Scientist: The target is molybdopterin-guanine dinucleotide biosynthesis protein A from Chloroflexales: MFARVQSVEPSDGQRVRVVFTTGEEREIDLSPYIATGPIFALVRTDPAFFRTVFVDGGTVAWPNGADIDPDVLYHGRTPPWAEATLYTEESRSR

The starting nanobody, numbered sequentially along its chain, is: QVQLQESGGGLVQPGGSLRLSCAASGTFSSLNLMGWYRQAPGKERELVASITSDDYIFYAESVEGRFTISRDNVKNTLYLQMNSLKPEDTAMYYCRDLRRSSWGQGTQVTVSS

Here is the predicted structure of the unmutated complex.
């Protein structure tokens, strides 16, 4: 099953409210997914830039080209106290 | 539901200036994340600048200091002032409403001697 994002809204901190194309709505802490990688630097360090998050082709994305695979968000849960640096995530060129 | 119409492109010499405009149909309150993108022949479309309803602005490094994005909320129009133009700035320039995934049809900017 390919999960895609239908809508995304920034919440408090580095959390977002996501509605998936499955109809499921979740509030997700994105901090584990943006913790590393040069393309996420502005996303994790500038709260105003974080809040520019939008849906781009079914992904959670930012204007500079940073994005997060919706399948990772839909299937890849981590405990709140653990970092998600163990996921193989590479900067995407756009 | 947002329709975007770019204008202001043209042929200009290196070092010259152009001002692009993007007229948006819709209410002022409905345009909360807007941007200018460009696509040169044979290259991928890239972000040039973006602006939020709260006037938070982001510029691509290649244009920072030379380009200025702005918005006129009365005219519902997005602008890109392009100064110190270089041949590398030659591209089709597109206005985008990022939250609605709406694009304009583009306006050509050509910088050559």
């Amino acid at each position: 099953m390919f999960a895609r994002v239908q809508s995304v809204e920034p919440s408090d901190g580095q959390r977002v409210r996501v509605v998936f194309t499955t109809g499921e709505e979740r509030e997700i802490d994105l901090s584990p997914y943006i913790a590393t990688g040069p393309i996420f630097a502005l996303v994790r360090t500038d709260p105003a830039f974080f809040r520019t998050v939008f849906v781009d082709g079914g992904t959670v994305a930012w204007p500079n080209g940073a994005d997060i695979d919706p399948d990772v968000l839909y299937h890849g849960r981590t405990p709140p106290w653990a970092e998600a640096t163990l996921y193989t995530e590479e900067s995407r060129s756009r | 539901q947002v329709q975007l119409q770019e204008s202001g492109g043209g042929l200009v010499q290196p070092g010259g200036s152009l001002r692009l405009s993007c007229a948006a149909s819709g209410t002022f309150s409905s345009l909360n994340l807007m941007g200018w993108y460009r696509q040169a022949p044979g290259k991928e479309r890239e972000l040039v600048a973006s602006i939020t309803s709260d006037d938070y602005i982001f510029y691509a490094e290649s244009v920072e200091g030379r380009f200025t994005i702005s918005r006129d909320n009365v005219k519902n129009t997005l602008y890109l002032q392009m100064n110190s133009l270089k041949p590398e700035d030659t591209a089709m320039y597109y206005c985008r409403d990022l939250r609605r995934s709406s694009w304009g049809q583009g306006t050509q900017v050509t910088v050559s001697s």

Colleague: All structures and binding outcomes here are computed, and none has been measured experimentally.

Scientist: In the first trial, does changing the binder's Ser101 to Gly improve predicted binding?

Colleague: No, it makes it worse. This CDR3 serine only grazes the target's Val55, yet the variant has no reliable pose. Glycine may make the loop too flexible.

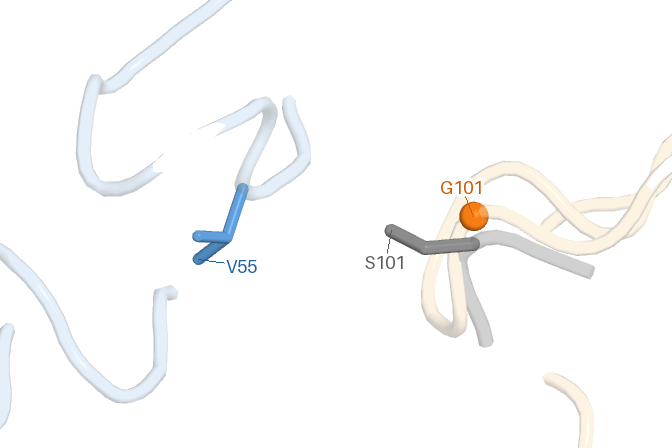
Ser101 to Gly beside target Val55, with the old side chain gray, the new residue orange and the target blue. Each close-up shows one of several predicted models, with close polar atoms joined by dashes; the discussion ignores those that don't recur across predictions.

Scientist: Is the Leu33 to Asn variant a stronger or weaker binder than the starting design?

Colleague: A weaker one, as modelled. In CDR1, Leu33 rests against the target's Thr52 and Phe54. Polar asparagine probably suits that patch poorly, and no clear binding position emerges.

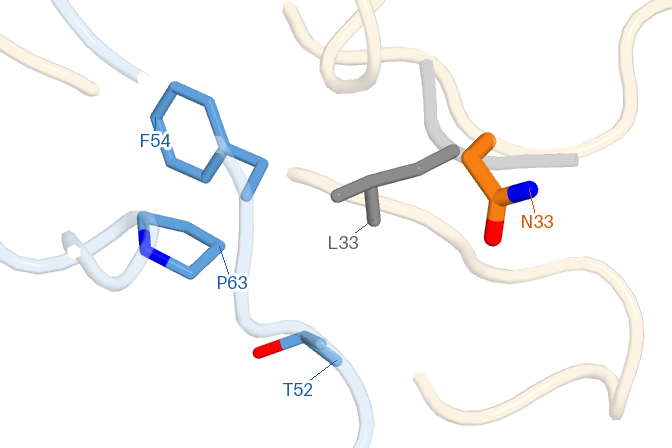
Leu33 to Asn, overlaid on the earlier pose, near target Thr52, Phe54 and Pro63.

Scientist: What do Phe58 to Leu and Arg96 to Asn together do to binding?

Colleague: They are predicted to impair it. Phe58 in CDR2 lies against the target's Leu42 and Phe49, while Arg96 in CDR3 forms a salt bridge with its Asp56. The variant cannot be placed confidently, and either loss could be responsible.

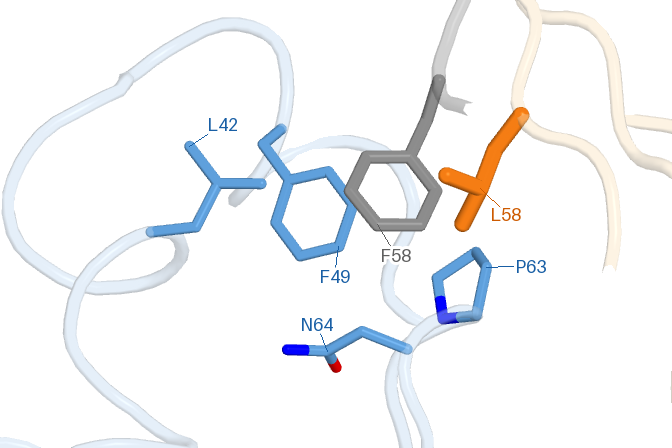
Phe58 to Leu near target Leu42, Phe49, Pro63 and Asn64.

Scientist: Is predicted binding worse or better with Leu33 to Thr plus Ser50 to Trp?

Colleague: Worse. Ser50 in CDR2 just brushes the target's Pro63. Tryptophan might crowd that spot, or threonine might fail to replace leucine's packing, but the pose is too uncertain to tell.

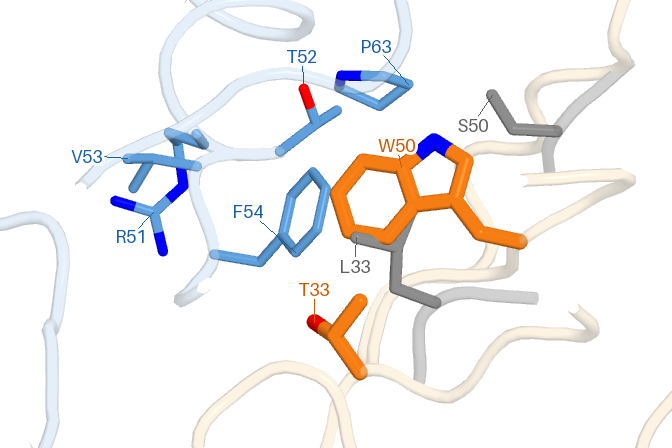
Ser50 to Trp and Leu33 to Thr near target Thr52, Phe54 and Pro63.

Scientist: Is complex formation favored or disfavored by changing the binder's Thr52 to Gly?

Colleague: Disfavored, in the prediction. This CDR2 residue hardly reaches the target's own Thr52, so its contacts don't explain the result, and the variant lacks a dependable pose.

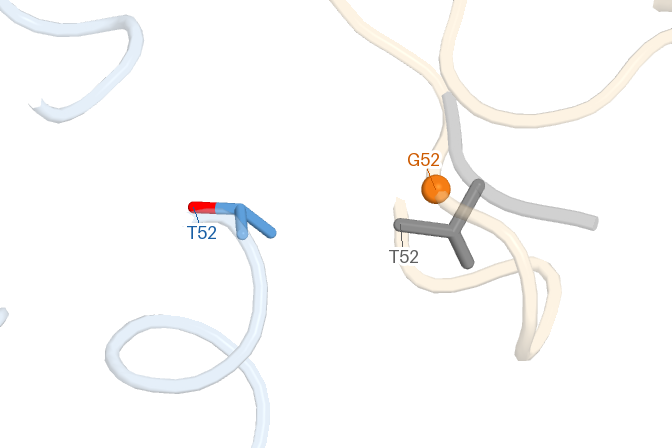
Binder Thr52 to Gly, overlaid on the earlier pose, beside target Thr52.

Scientist: Is the binder improved by Ser50 to Asn?

Colleague: The prediction suggests so, and this becomes the current lead. Where serine only skims the target's Pro63, asparagine packs against it and hydrogen bonds to its backbone, so the extra reach probably helps. The binder's Thr52 also gains contact with target Thr52 and Pro63, its Tyr56 shifts from target Ala48 to Leu42, and its Leu47 leaves Pro63.

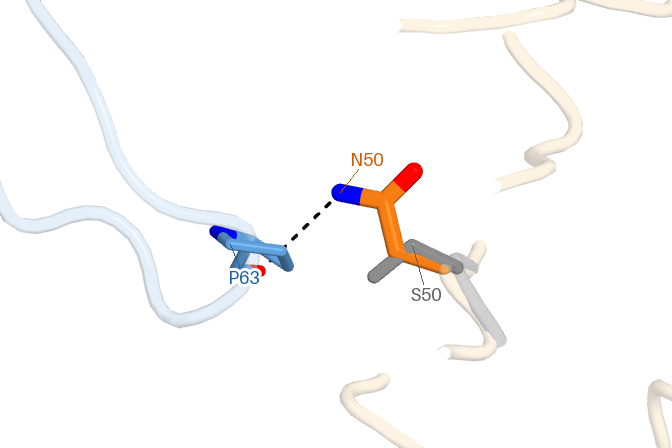
Ser50 to Asn beside target Pro63, with the old binder overlaid on the new pose.

Scientist: Does Tyr56 to Lys improve on the current lead?

Colleague: No, predicted binding is far worse. In CDR2, Tyr56 packs against the target's Leu42 and Phe49 and hydrogen bonds to its Asp46. Lysine could in principle pair with that acid, but it lacks the ring and yields no trustworthy pose.

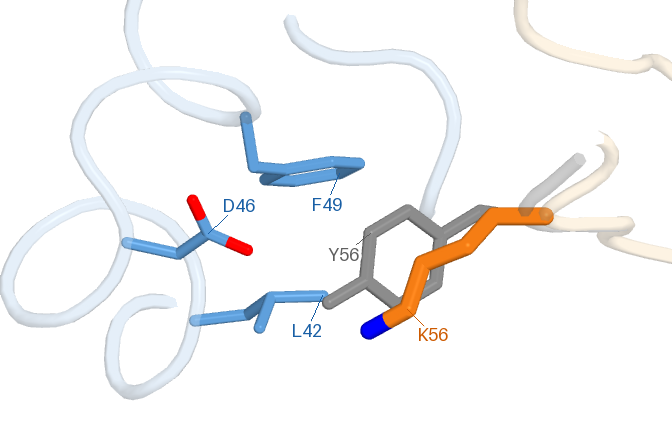
Tyr56 to Lys, overlaid on the earlier pose, near target Leu42, Asp46 and Phe49.

Scientist: Do Phe28 to Asp and Phe58 to His make a stronger or weaker binder?

Colleague: A stronger one by prediction, and both are kept. Position 28 in CDR1 has no steady target contact either way. In the lead, Phe58 meets the target's Phe49, Pro63 and Asn64, whereas histidine meets Leu42 and Phe49.

In the binder's framework, Tyr37 takes over the hydrogen bond to the Pro63 backbone from Asn50, and Leu47 settles against Pro63 and Asn64. The binder's Thr52 loses its packing. Neither mutation can be credited alone.

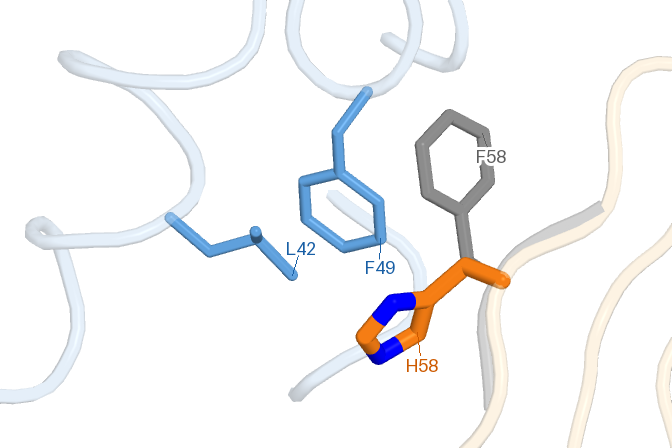
Phe58 to His near target Leu42 and Phe49, with the old binder overlaid on the new pose.

Scientist: How does Arg96 to Leu affect predicted binding?

Colleague: It impairs it severely. Arginine leans on the target's Phe54 and pairs with its Asp56. Leucine cannot form that salt bridge, which may be why no convincing pose appears.

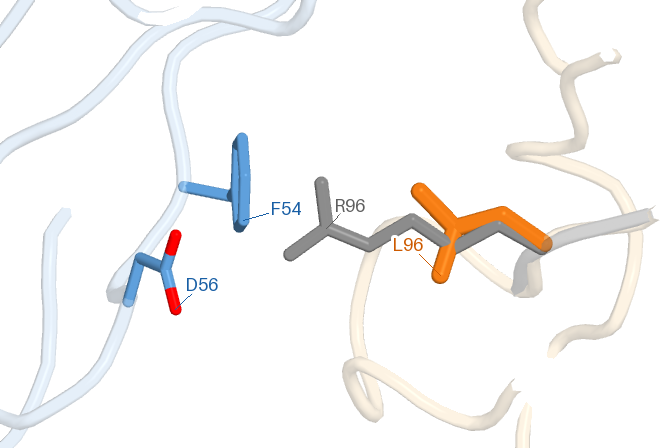
Arg96 to Leu, overlaid on the earlier pose, near target Phe54 and Asp56.

Scientist: Is binding worse or better with the binder mutations Thr52 to Ile and Tyr56 to His?

Colleague: Much worse, as computed. The threonine makes little contact, but Tyr56 hydrogen bonds to the target's Asp46 and covers its Ala48 and Phe49. Losing tyrosine is the likelier cause, though two mutations and an uncertain pose leave that open.

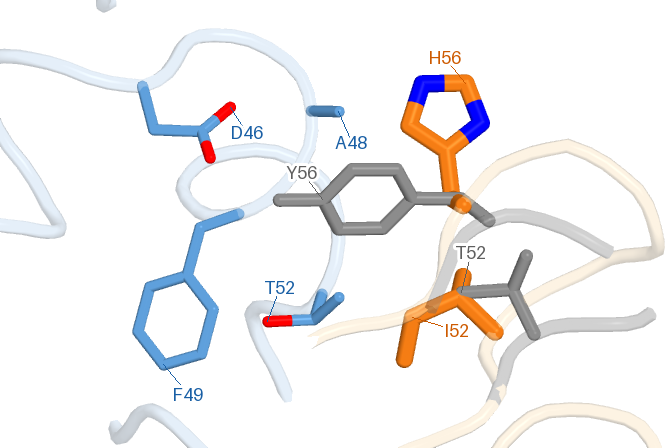
Tyr56 to His and Thr52 to Ile, overlaid on the earlier pose, near target Asp46, Ala48, Phe49 and Thr52.

Scientist: Is complex formation favored or disfavored by Asn50 to Ile?

Colleague: Strongly favored in the prediction, making this the current lead. Asparagine by now packs only against the target's Pro63, while isoleucine also reaches its Phe49 and Thr52. A branched hydrophobic side chain seems to fill this largely nonpolar spot better.

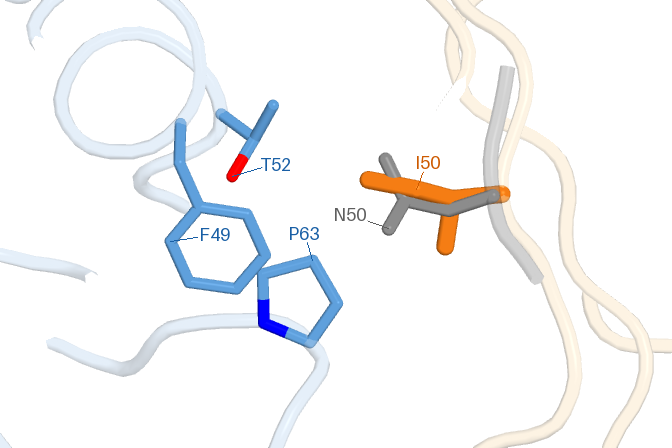
Asn50 to Ile among target Phe49, Thr52 and Pro63.

Scientist: Is that lead improved by His58 to Ile?

Colleague: It appears not; modelled binding worsens. Histidine touches the target's Leu42 and Phe49, but isoleucine keeps only Leu42. The binder's Leu33 also loses target Phe54, and its Ile50 loses target Thr52. A flat ring may fit better beside Phe49.

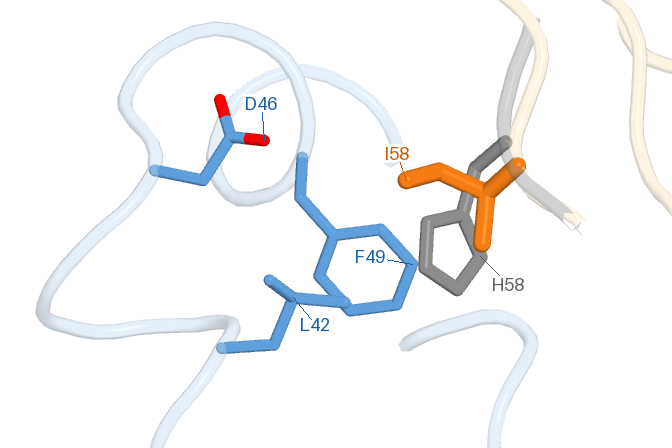
His58 to Ile near target Leu42, Asp46 and Phe49.

Scientist: Does Arg96 to Met improve binding?

Colleague: No, it is expected to weaken it. Methionine gives up the salt bridge to the target's Asp56 and most of the contact with its Phe54. Length without charge seems insufficient.

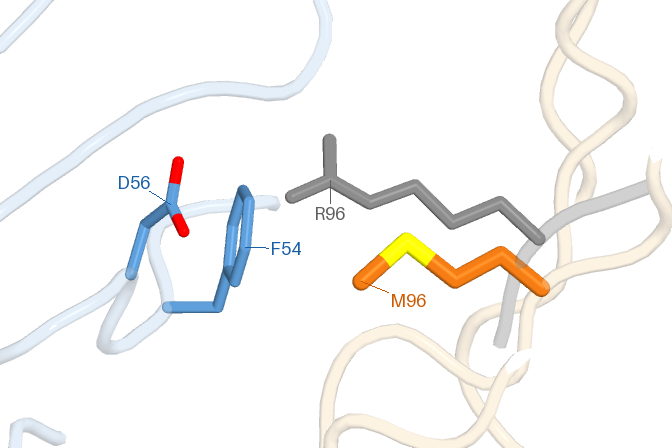
Arg96 to Met near target Phe54 and Asp56.

Scientist: Is the Tyr56 to Asn variant stronger or weaker than the current lead?

Colleague: Far weaker, by prediction. Tyrosine here hydrogen bonds to the target's Asp46 and spans its Ala48, Phe49 and Thr52. Asparagine, probably too short, retains only Ala48, and the binder's Ile50 loses Phe49 too.

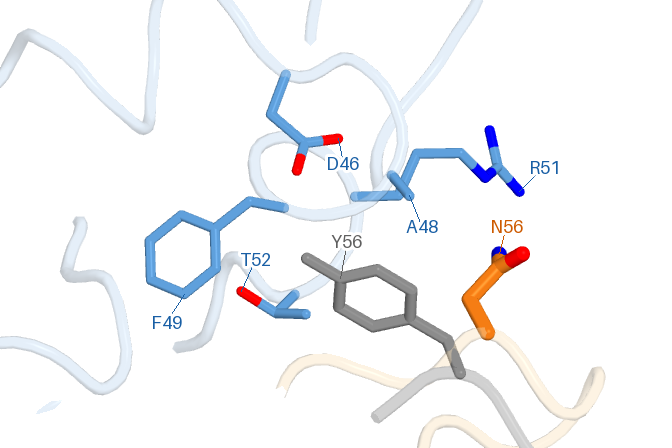
Tyr56 to Asn near target Asp46, Ala48, Phe49 and Thr52.

Scientist: What does Arg99 to Trp do to predicted binding?

Colleague: It impairs it. This CDR3 arginine hydrogen bonds to the backbone of the target's Val53. Tryptophan loses that bond and, for all its bulk, only grazes the neighboring Phe54.

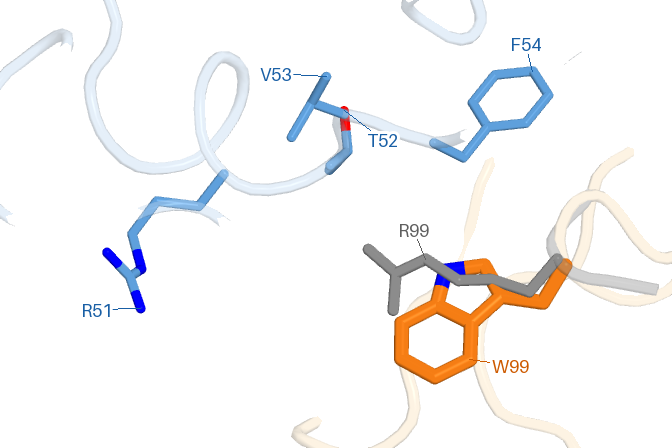
Arg99 to Trp near target Val53 and Phe54.

Scientist: Is binding worse or better with Tyr56 to Leu?

Colleague: Far worse, as modelled. Leucine cannot hydrogen bond to the target's Asp46 and merely skims its Ala48 and Arg51. The binder's Leu47 trades target Asn64 for Phe49, while Ile50 and Arg96 lose their packing against target Phe49 and Phe54, respectively. Hydrophobicity alone apparently cannot replace tyrosine.

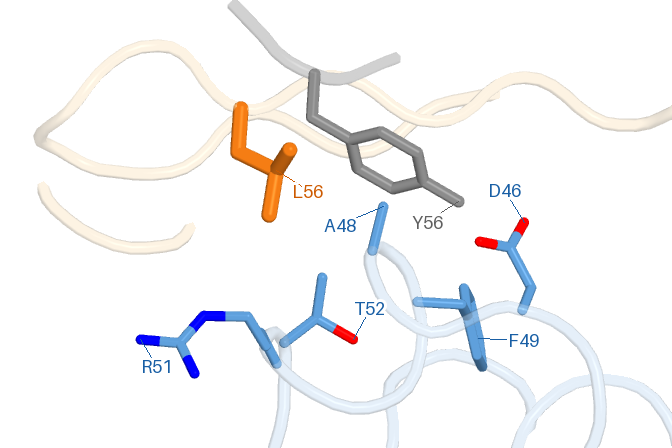
Tyr56 to Leu near target Asp46, Ala48, Phe49 and Arg51.

Scientist: Is complex formation favored or disfavored by Ile50 to Ser?

Colleague: Heavily disfavored, in the prediction. Restoring serine replaces packing against the target's Phe49, Thr52 and Pro63 with a faint touch on Pro63, supporting the idea that this space needs filling.

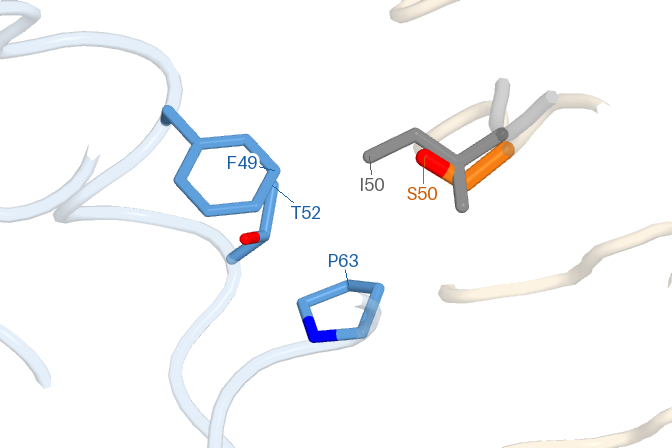
Ile50 to Ser among target Phe49, Thr52 and Pro63.

Scientist: Is the binder improved by Tyr56 to Arg?

Colleague: It appears not; predicted binding falls sharply, and the pose is unresolved. As with lysine, a positive charge seems no substitute for a ring that covers the target's Phe49 while its hydroxyl reaches Asp46.

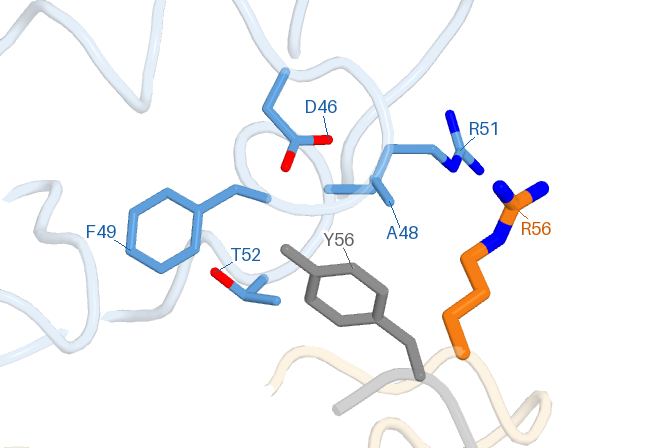
Tyr56 to Arg near target Asp46, Ala48, Phe49 and Thr52.

Scientist: Does Arg99 to Leu improve predicted binding?

Colleague: No, it makes it worse. Like tryptophan, leucine loses the hydrogen bond to the target's Val53 backbone and scarcely meets its Phe54. This suggests a need for a long, flexible hydrogen bond donor.

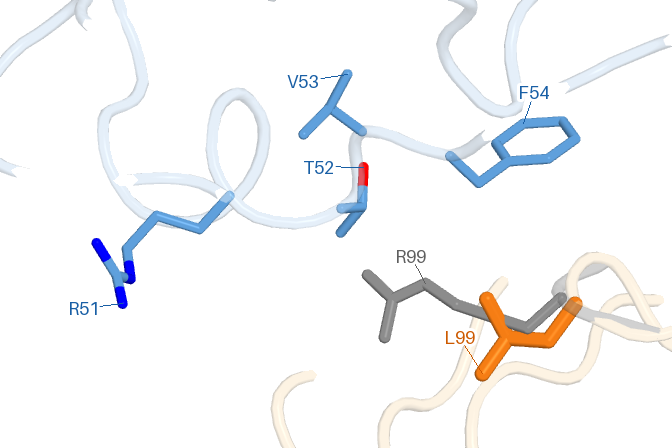
Arg99 to Leu near target Val53 and Phe54.

Scientist: Which design is best overall?

Colleague: The one carrying Phe28 to Asp, Ser50 to Ile and Phe58 to His. It has a confidently modelled interface and is predicted to bind far better than the start. Its sequence is: QVQLQESGGGLVQPGGSLRLSCAASGTDSSLNLMGWYRQAPGKERELVAIITSDDYIHYAESVEGRFTISRDNVKNTLYLQMNSLKPEDTAMYYCRDLRRSSWGQGTQVTVSS

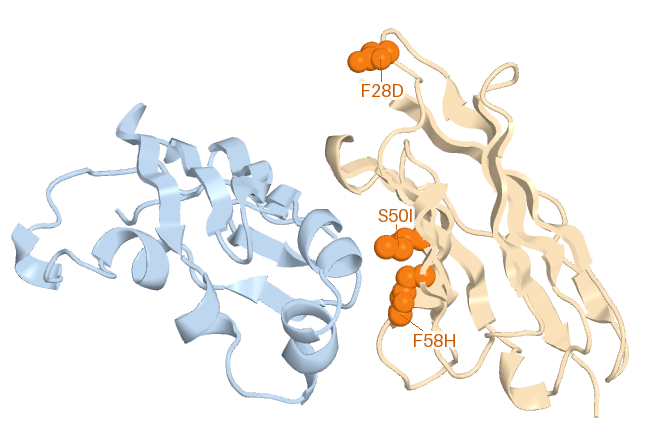
The final complex, with the target pale blue, the binder pale orange and the side chains changed from the start as orange spheres.

Scientist: What does this target want from a binder?

Colleague: The predictions favor snug nonpolar packing supported by specific polar bonds. Binder position 50 does best with a medium-sized hydrophobic side chain, isoleucine, against the target's Phe49, Thr52 and Pro63. Position 56 favors tyrosine, which both packs and hydrogen bonds to target Asp46, and position 58 seems to prefer a ring beside target Leu42 and Phe49. Arginine is favored at 96 for the target's Asp56 and at 99 for its Val53 backbone. The binder's Leu33, Tyr37, Leu47 and Leu98 complete the interface around target Phe54 and Pro63, though only Leu33 is tested.

Above all, the predictions argue against replacing Tyr56, shrinking Ile50 to serine or removing the charge at 96. They also disfavor hydrophobic replacements at 99, asparagine at 33 and glycine at binder positions 52 and 101.